Designing a minibinder against the putative transcriptional regulator YusO

This site on YusO, a putative HTH-type transcriptional regulator, poses a problem of mixed chemistry. A helical stretch rich in aspartate and glutamate runs into a patch of valine, isoleucine and phenylalanine, with more charged groups around its edge. A binder has to cover the nonpolar surface without leaving nearby charges short of water or a partner.

Target sequence: MEQRLKEIIDVSEELGDCLVFNAISRVDRAGKDALSGLTGRQIHVVVGLSKIEPCSLKAAAKRMGVSDASASVMVDTLVGKGMLRRVRDEHDRRKVLISLTDEVRQSMEEIDEEIWATYVRFTKKLDDDVLDRWHAVMGELKEVLDECRDEFE

Starting binder, 93 residues: MLYYFLQMLPFSFAHAKLAIAVAESEDATDDDFDWARQVLDRLERKIERIARRDADSGAFAEDIEILERELEHLQRKLEKLSRKYERRKRRRR

Here is the predicted structure of the unmutated complex.
């Protein structure tokens, strides 16, 4: 394995670690983690549903990999904890859908925002020349990725 | 939110598996084995950091146990490869 490639892999991983650990630490210290107090299973459910909300109970059960009855129990628990809510379908008001509460959605968005903010703080430590070279290299990498995208399917 | 850090670990394991594959090659060198050890040490430290942060709640205890077993498997594989490599190196002088 070429030494330059080992170094690129190592530094890339270290950068990702730094950004994510820093962002998580800042959100934790700010007390902004709306998912605090949930079990790992419950967190997996909330995050999974965030990708398909608003959704029917049947869609939620399918996402969770459980029966409709088991999904209903979990949804009830998470509604009681302020994580989910039931909302009416705008096209059929007799239908009830499952969605995140605004507090949980906002909390998840704050992690993304803090990752971005950490990235901005890191890049401000770079000389403009270094940042320009990095941008140029990433542009060339992007072109290679676009050319190969279908192959990576 | 420790969940997000857990989502980074598949990439970390992919890097560890790559480093082990490099060490397994016929062309492997001392530097390749040093790199594989460094990658596995980094992964171990990440899992330990996650475990410490999860210690109060235990929310991800099962996830962490699975990750620890996978790490141990990769560590044993590298140890076996390292012993085989050192025997080959001694015969070549």
């Amino acid at each position: 394995m070429e030494q330059r490639l080992k170094e690129i892999i190592d530094v890339s991983e270290e950068l990702g670690d730094c950004l994510v650990f820093n962002a998580i630490s800042r959100v934790d210290r700010a007390g902004k983690d709306a998912l605090s107090g949930l079990t790992g299973r419950q967190i997996h459910v909330v995050v999974g549903l965030s990708k398909i909300e608003p959704c029917s109970l049947k869609a939620a059960a399918k996402r969770m990999g459980v029966s409709d009855a088991s999904a209903s129990v979990m949804v009830d628990t998470l509604v009681g904890k302020g994580m989910l809510r039931r909302v009416r379908d705008e096209h059929d008001r007799r239908k009830v859908l499952i969605s995140l509460t605004d507090e949980v959605r906002q909390s998840m968005e704050e992690i993304d925002e803090e990752i971005w903010a950490t990235y901005v703080r890191f890049t401000k430590k770079l000389d403009d020349d270094v940042l320009d070279r990095w941008h140029a290299v990433m542009g060339e990498l992007k072109e290679v990725l676009d050319e190969c995208r279908d192959e990576f399917e | 939110m420790l969940y997000y850090f857990l989502q980074m670990l598949p990439f970390s394991f992919a890097h560890a598996k790559l480093a082990i594959a490099v060490a397994e090659s016929e062309d492997a060198t001392d530097d390749d084995f040093d790199w594989a050890r460094q990658v596995l040490d980094r992964l171990e430290r990440k899992i330990e950091r996650i475990a410490r942060r999860d210690a109060d709640s235990g929310a991800f205890a099962e996830d962490i146990e699975i990750l620890e077993r996978e790490l141990e498997h990769l560590q044993r594989k590298l140890e076996k490869l390292s012993r085989k490599y050192e025997r080959r190196k001694r015969r070549r002088r």

All structures and outcomes here were computed rather than measured, so every verdict on binding is a prediction drawn from scoring a modeled interface.

In the starting design, the binder's first helix ran from the nonpolar patch to the acidic stretch, its second helix supplied mostly charged contacts, and the following loop lay against target Gly40. This design was the first lead. Each candidate made two replacements in the current lead and was compared with it.

The first candidate, Phe5→Trp/Asp32→Tyr, was predicted to be severely damaging. Binder Phe5 had rested against target Val20 and Phe21, whereas the larger indole met Phe21 and Ile24. Tyr32 hydrogen-bonded to target Glu2 and lay along Lys6, but a neutral phenol could not keep the aspartate's salt bridge to that lysine. Either change may have been costly.

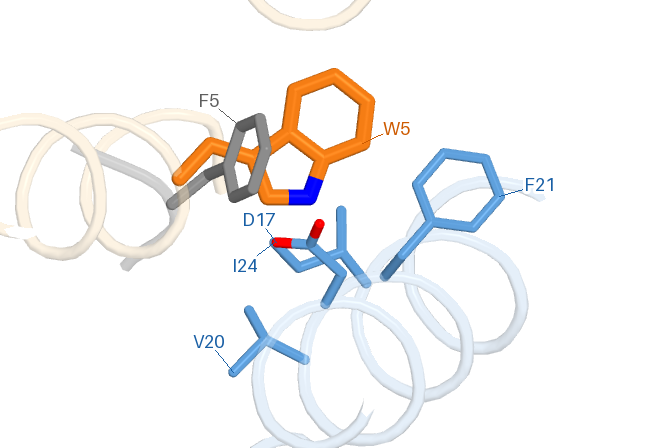
Phe5→Trp beside target Asp17, Val20, Phe21 and Ile24, with the old side chain gray, the new one orange and target residues blue. These views use one predicted model apiece and draw its polar contacts as dashes; the text goes by what most predictions agree on, which may be fewer bonds.

Tyr3→Phe/Phe60→Asp gave a much poorer predicted binder. The pose shifted, and the binder's ring at position 3 left target Ile43, His44 and Val47 for Ile24, Ile111 and Ile115. Asp60 hydrogen-bonded to the target's Gly40 backbone but gave up the nonpolar contact with Ile43. Both replacements thus withdrew from Ile43, which may have helped hold the original orientation.

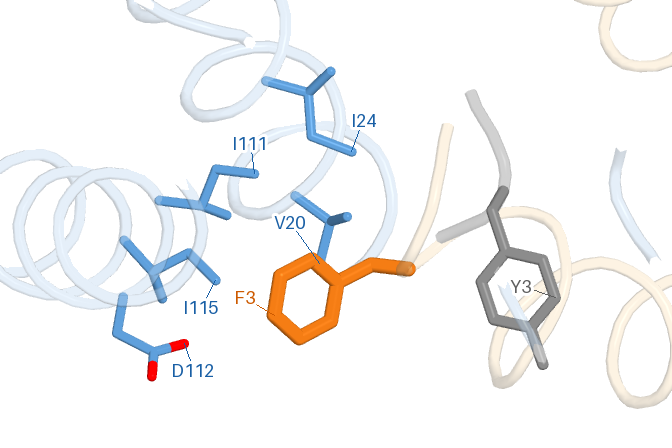
Tyr3→Phe with target Val20, Ile24, Ile111, Asp112 and Ile115, the old binder laid onto the new pose.

For Asp32→Glu/Phe60→Glu, the predicted effect was strongly negative. The complex could not be modeled reliably, so the new contacts are unknown. Glu32 kept the charge that had paired with target Lys6, though on a longer arm, while Glu60 put a carboxylate in place of the ring that had covered target Gly40 and Ile43.

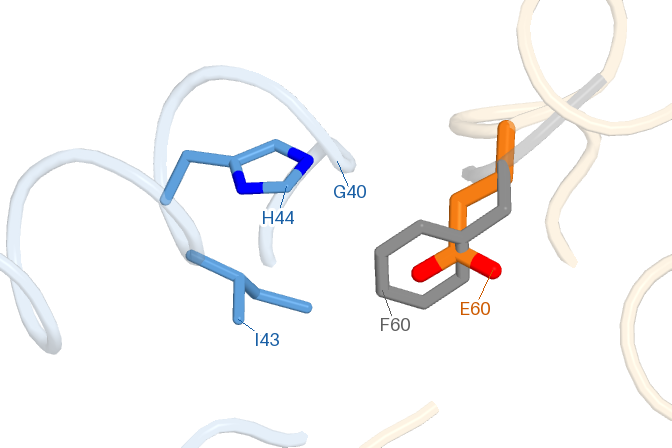
Phe60→Glu near target Gly40, Ile43 and His44, the variant laid onto the earlier design's pose.

Lys46→Glu/Ala59→Ser was far inferior by the score, and no dependable binding mode emerged. Binder Lys46 had formed salt bridges with target Glu13 and Asp17, so reversing its charge plausibly turned attraction into repulsion. Ser59 also added a hydroxyl where alanine had touched target Thr39.

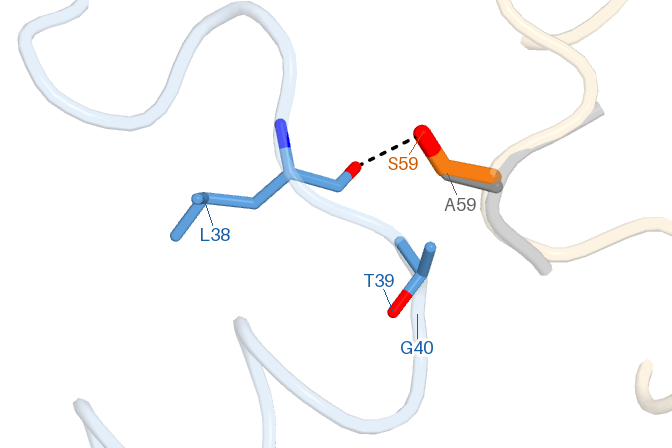
Ala59→Ser beside target Leu38, Thr39 and Gly40.

Met1→Ile/Ala59→Leu was predicted to impair binding greatly, and the binder's placement was uncertain. Its flexible Met1 had fitted among target Asp33, Leu35, Ser107 and Ile111, where a branched isoleucine may fit less easily. Leucine added bulk to a loop whose backbone had hydrogen-bonded to target Gly40.

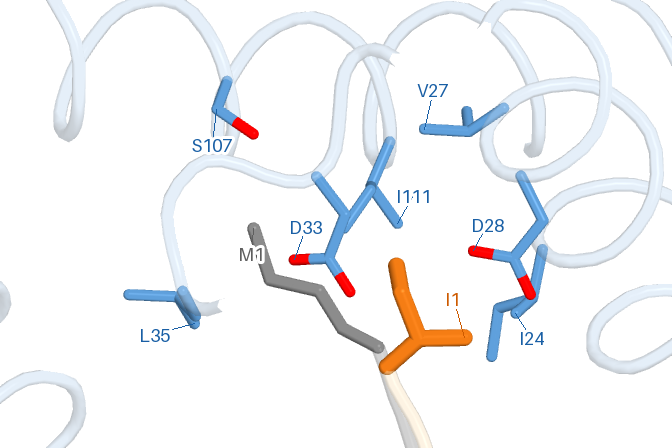
Met1→Ile among target Ile24, Val27, Asp28, Asp33, Leu35, Ser107 and Ile111.

Tyr4→Phe/Lys46→Arg had a large negative predicted effect. Binder Phe4 kept the tyrosine's contact with target Ile111. Arg46 still paired with target Asp17 but no longer with Glu13. Positive charge alone may therefore be insufficient here, although the missing hydroxyl at position 4 could also have mattered.

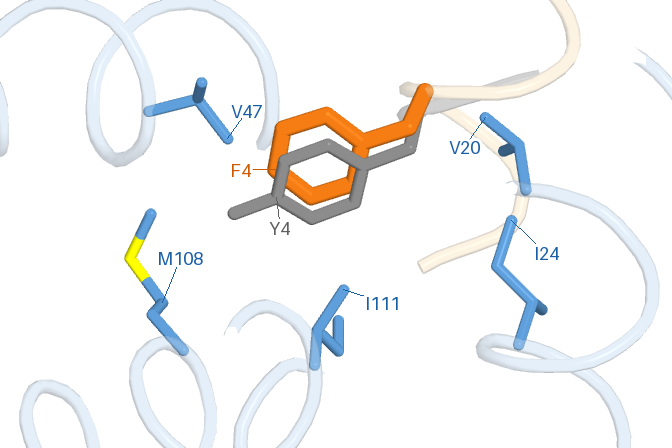
Tyr4→Phe near target Val20, Ile24, Val47, Met108 and Ile111.

With Leu18→Ala/Arg42→Phe, the candidate was a far poorer predicted binder. Binder Arg42 had paired with target Asp10 and Glu13; phenylalanine merely lay against Glu13, offering no countercharge. Ala18 lost the leucine's contact with target Met1, and binder Trp35 no longer rested against Asp10. The lost salt bridges seem the likelier cause.

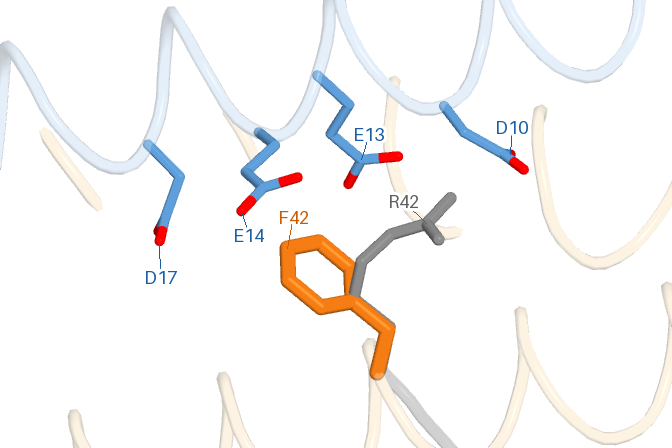
Arg42→Phe facing target Asp10, Glu13, Glu14 and Asp17.

Tyr4→Arg/Arg49→Met was predicted to improve binding. Binder Arg4 retained contact with target Ile111 and added a salt bridge to Asp112, a natural role for a long carbon chain with a charged tip. Met49 stayed against target Phe21, now as an uncharged neighbor for the ring. Binder Tyr3 also gained contact with target Leu35 and lost His44. Their separate contributions are unknown, and both replacements were carried into the new lead.

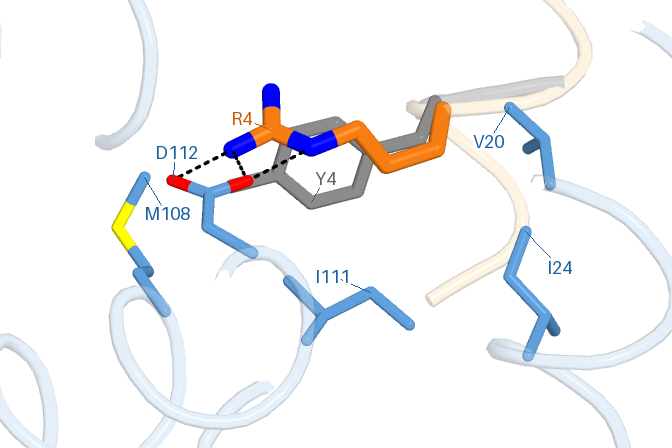
Tyr4→Arg with target Val20, Ile24, Met108, Ile111 and Asp112.

Phe5→His/Ala59→Gly was predicted to be highly damaging. Binder His5 left target Val20, met Phe21 and Ile24, and hydrogen-bonded to Ser25 and the Phe21 backbone. Gly59 kept the backbone bond to target Gly40 but lost Thr39, and binder Val22 and Trp35 lost target Met1. The new polar bonds apparently did not repay the nonpolar contacts surrendered.

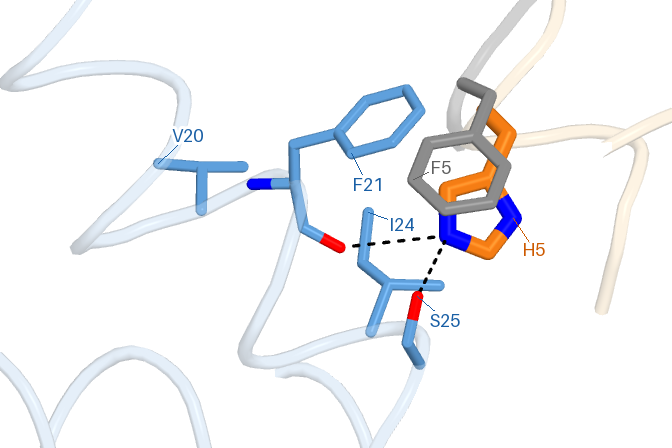
Phe5→His beside target Val20, Phe21, Ile24 and Ser25.

Met1→Ser/Met8→Ala was inferior by the score. Binder Ser1 preserved a backbone hydrogen bond to target Asp33 but could not reach Ser107 or Ile111, and Ala8 fell short of target Gly16 and Val20. Shortening both methionines probably left nonpolar surface uncovered.

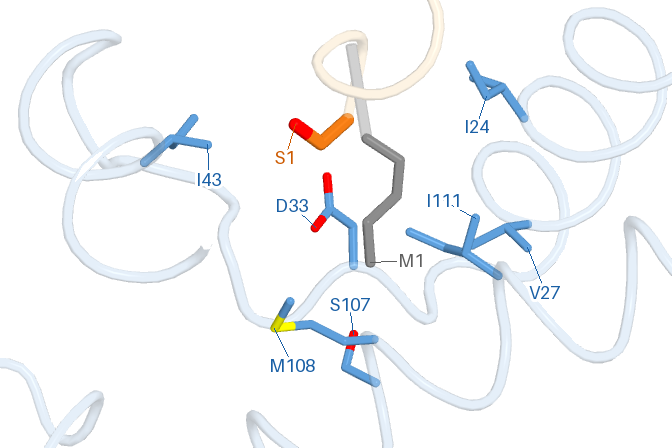
Met1→Ser among target Ile24, Val27, Asp33, Ile43, Ser107, Met108 and Ile111.

The predicted effect of Ser12→Ala/Ala59→Tyr was negative. Without its hydroxyl, binder residue 12 lost a hydrogen bond to target Glu13 and only grazed it. Tyr59 kept the backbone bond to target Gly40, traded Thr39 for Gly37 and Ile43, and hydrogen-bonded to the Gly37 backbone. A large residue could evidently be accommodated there, but the pair brought no net gain.

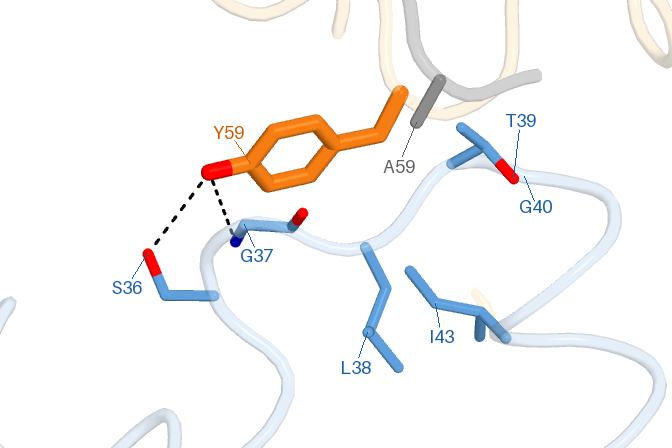
Ala59→Tyr beside target Ser36, Gly37, Leu38, Thr39, Gly40 and Ile43.

Asp32→Gly/Arg53→Gly was predicted to impair binding severely. The binder lost Asp32's salt bridge to target Lys6, along with Arg53's salt bridge to Asp28 and hydrogen bond to Ser25. These had secured opposite ends of its second helix, which the glycines may also have destabilized.

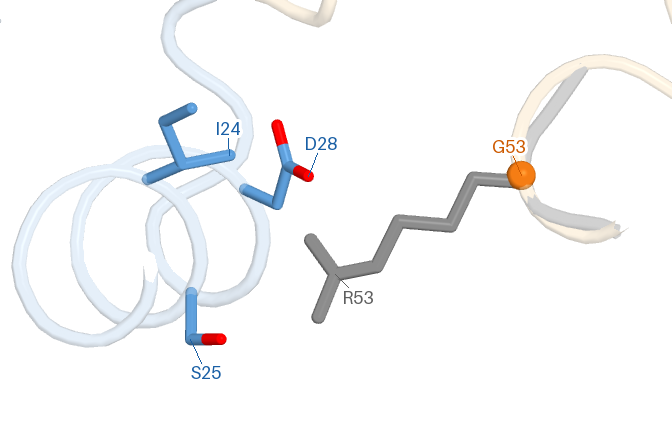
Arg53→Gly near target Ile24, Ser25 and Asp28.

Phe5→Trp/Lys46→Phe was much inferior to the current lead by the score. This time binder Trp5 touched target Val20, Phe21 and Ile24 together. Phe46, however, lay against target Asp17 with no means of pairing with it or with Glu13. That lost charge could explain the result, so the effect of tryptophan itself remained unresolved.

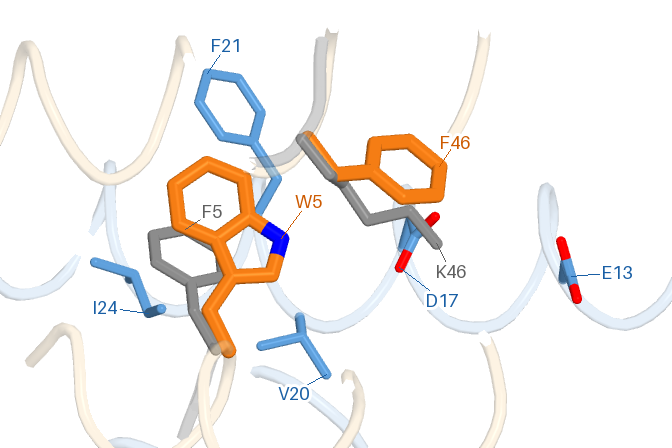
Phe5→Trp/Lys46→Phe with target Glu13, Asp17, Val20, Phe21 and Ile24.

Asp32→Ala/Met49→Glu made a much poorer predicted binder. Ala32 had no lasting contact with the target, leaving Lys6 without that acidic partner. Glu49 still touched target Phe21, but set a negative charge against a nonpolar ring on an already acidic face. Both changes plausibly contributed.

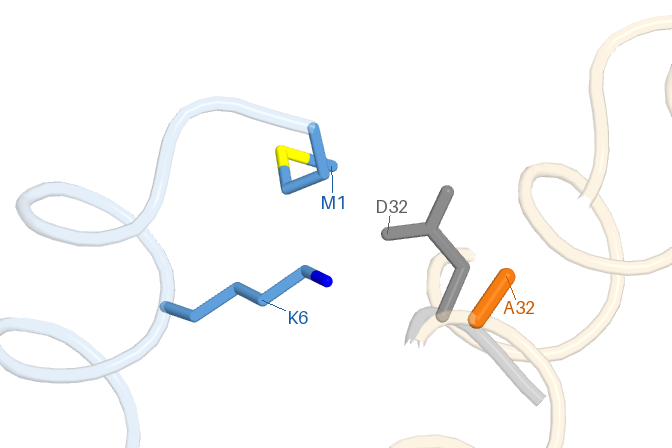
Asp32→Ala near target Met1 and Lys6.

Phe5→Leu/Leu18→Ser was predicted to be tolerated, scoring about level with the current lead, which was retained. Binder Leu5 met target Val20, Phe21 and Ile24, suggesting that an aliphatic side chain can serve this patch. Leu18 had only brushed target Ile9 in this lead, so serine had little contact to lose. Binder Arg42 did lose its salt bridge to target Glu13.

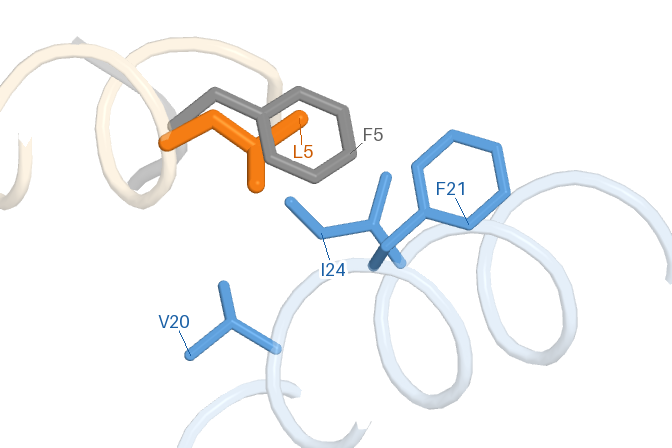
Phe5→Leu against target Val20, Phe21 and Ile24.

Phe11→Ala/His15→Lys was predicted to be advantageous. Binder His15 had hydrogen-bonded to target Asp10 and Glu13; lysine formed salt bridges with both and kept contact with Ile9. Binder Arg42 meanwhile exchanged target Asp10 for Asp17. Neither residue at position 11 touched the target consistently, so better charge pairing is the likely explanation, although the lysine was not tested alone. Both replacements joined the lead.

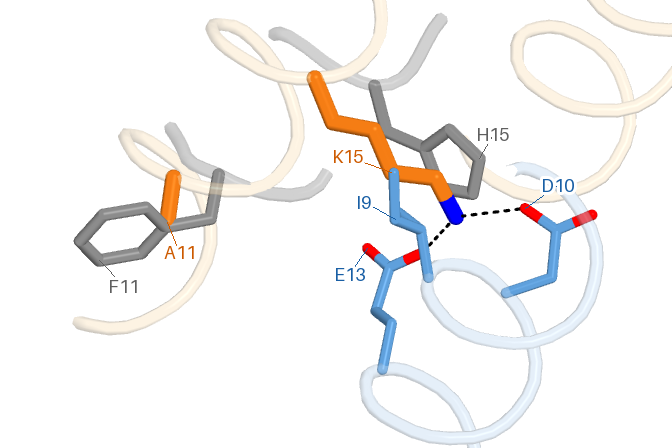
Phe11→Ala/His15→Lys with target Ile9, Asp10 and Glu13.

Lys46→His/Phe60→Lys had a strongly negative predicted effect and yielded no trustworthy model of the complex. Histidine is shorter than lysine and mostly neutral, so it probably could not maintain the salt bridges to target Glu13 and Asp17. Lys60 placed a charge where the binder's ring had covered target Gly40 and Ile43.

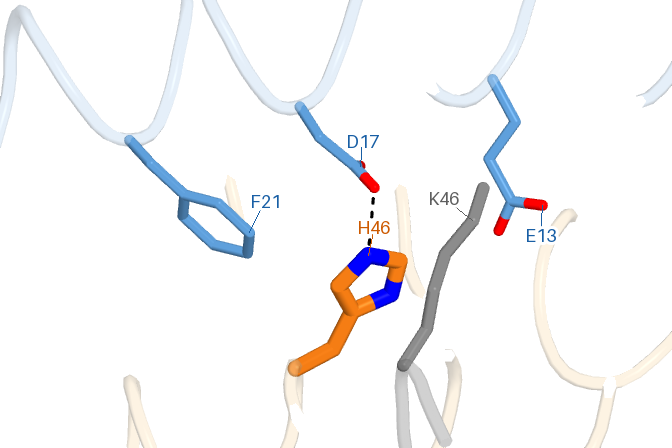
Lys46→His near target Glu13, Asp17 and Phe21.

Tyr3→Thr/Arg4→His was predicted to be very damaging. Binder Tyr3 had spanned target Leu35, Ile43, Val47 and Met108, of which threonine reached only Val47. His4 touched target Ile111 but lacked the arginine's salt bridge to Asp112, and binder Met1 came away from target Asp33. The binder's N-terminal end appeared to lose both nonpolar and ionic support.

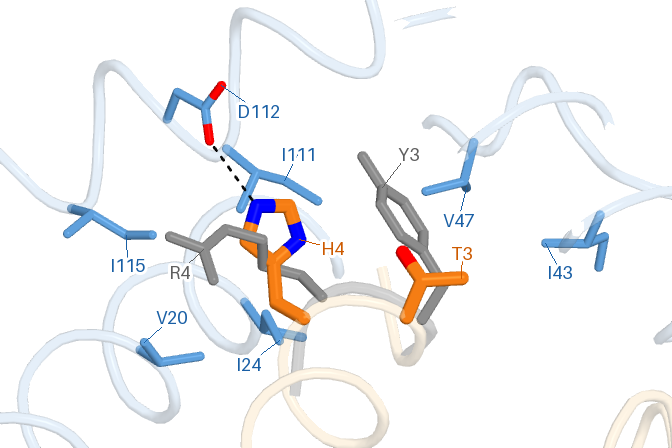
Tyr3→Thr/Arg4→His with target Val20, Ile24, Ile43, Val47, Ile111, Asp112 and Ile115.

The best design overall carried Tyr4→Arg/Phe11→Ala/His15→Lys/Arg49→Met. It was a better predicted binder than the starting design, and its interface was modeled with confidence.

Final binder: MLYRFLQMLPASFAKAKLAIAVAESEDATDDDFDWARQVLDRLERKIEMIARRDADSGAFAEDIEILERELEHLQRKLEKLSRKYERRKRRRR

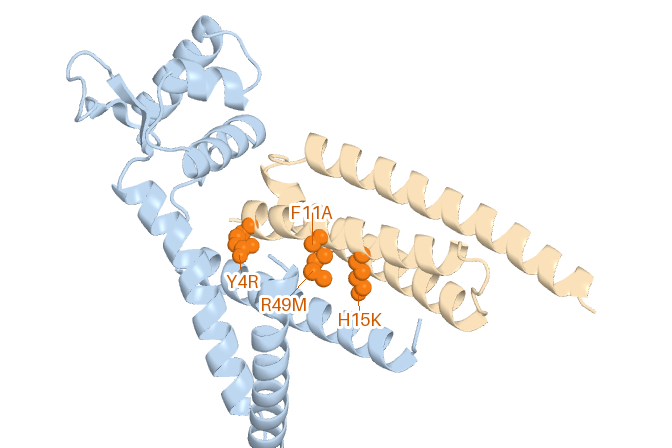
The whole final complex, with the target pale blue, the binder pale orange and the side chains that differ from the start as orange spheres.

For this target, the predictions favor positive side chains facing the acidic stretch: binder Lys15 against target Asp10 and Glu13, and Arg42 and Lys46 against Glu13 and Asp17, supported by Ser12's hydrogen bond to Glu13. Around the edge they favor binder Arg4 opposite target Asp112, Arg53 opposite Asp28 and Ser25, and Asp32 opposite Lys6. Every candidate that altered Asp32 or Lys46 scored far lower, even when the charge was conserved.

On the nonpolar surface, the models favor long, flexible methionines at binder positions 1, 8 and 49, Tyr3 across target Leu35, Ile43, Val47 and Met108, and phenylalanine or leucine at position 5 over Val20, Phe21 and Ile24. Binder Ala59 and Phe60 held the loop against target Gly40 and Ile43. Trp35 covered target Met1, Lys6 and Asp10 but was never varied, while positions 11 and 18 accepted small residues.

The predictions argue against acidic or aromatic residues in place of the basic ones facing the target's carboxylates, against charge at position 60, and against shortening the side chains that cover the nonpolar patch. Because replacements always came in pairs, these preferences at individual positions remain inferences.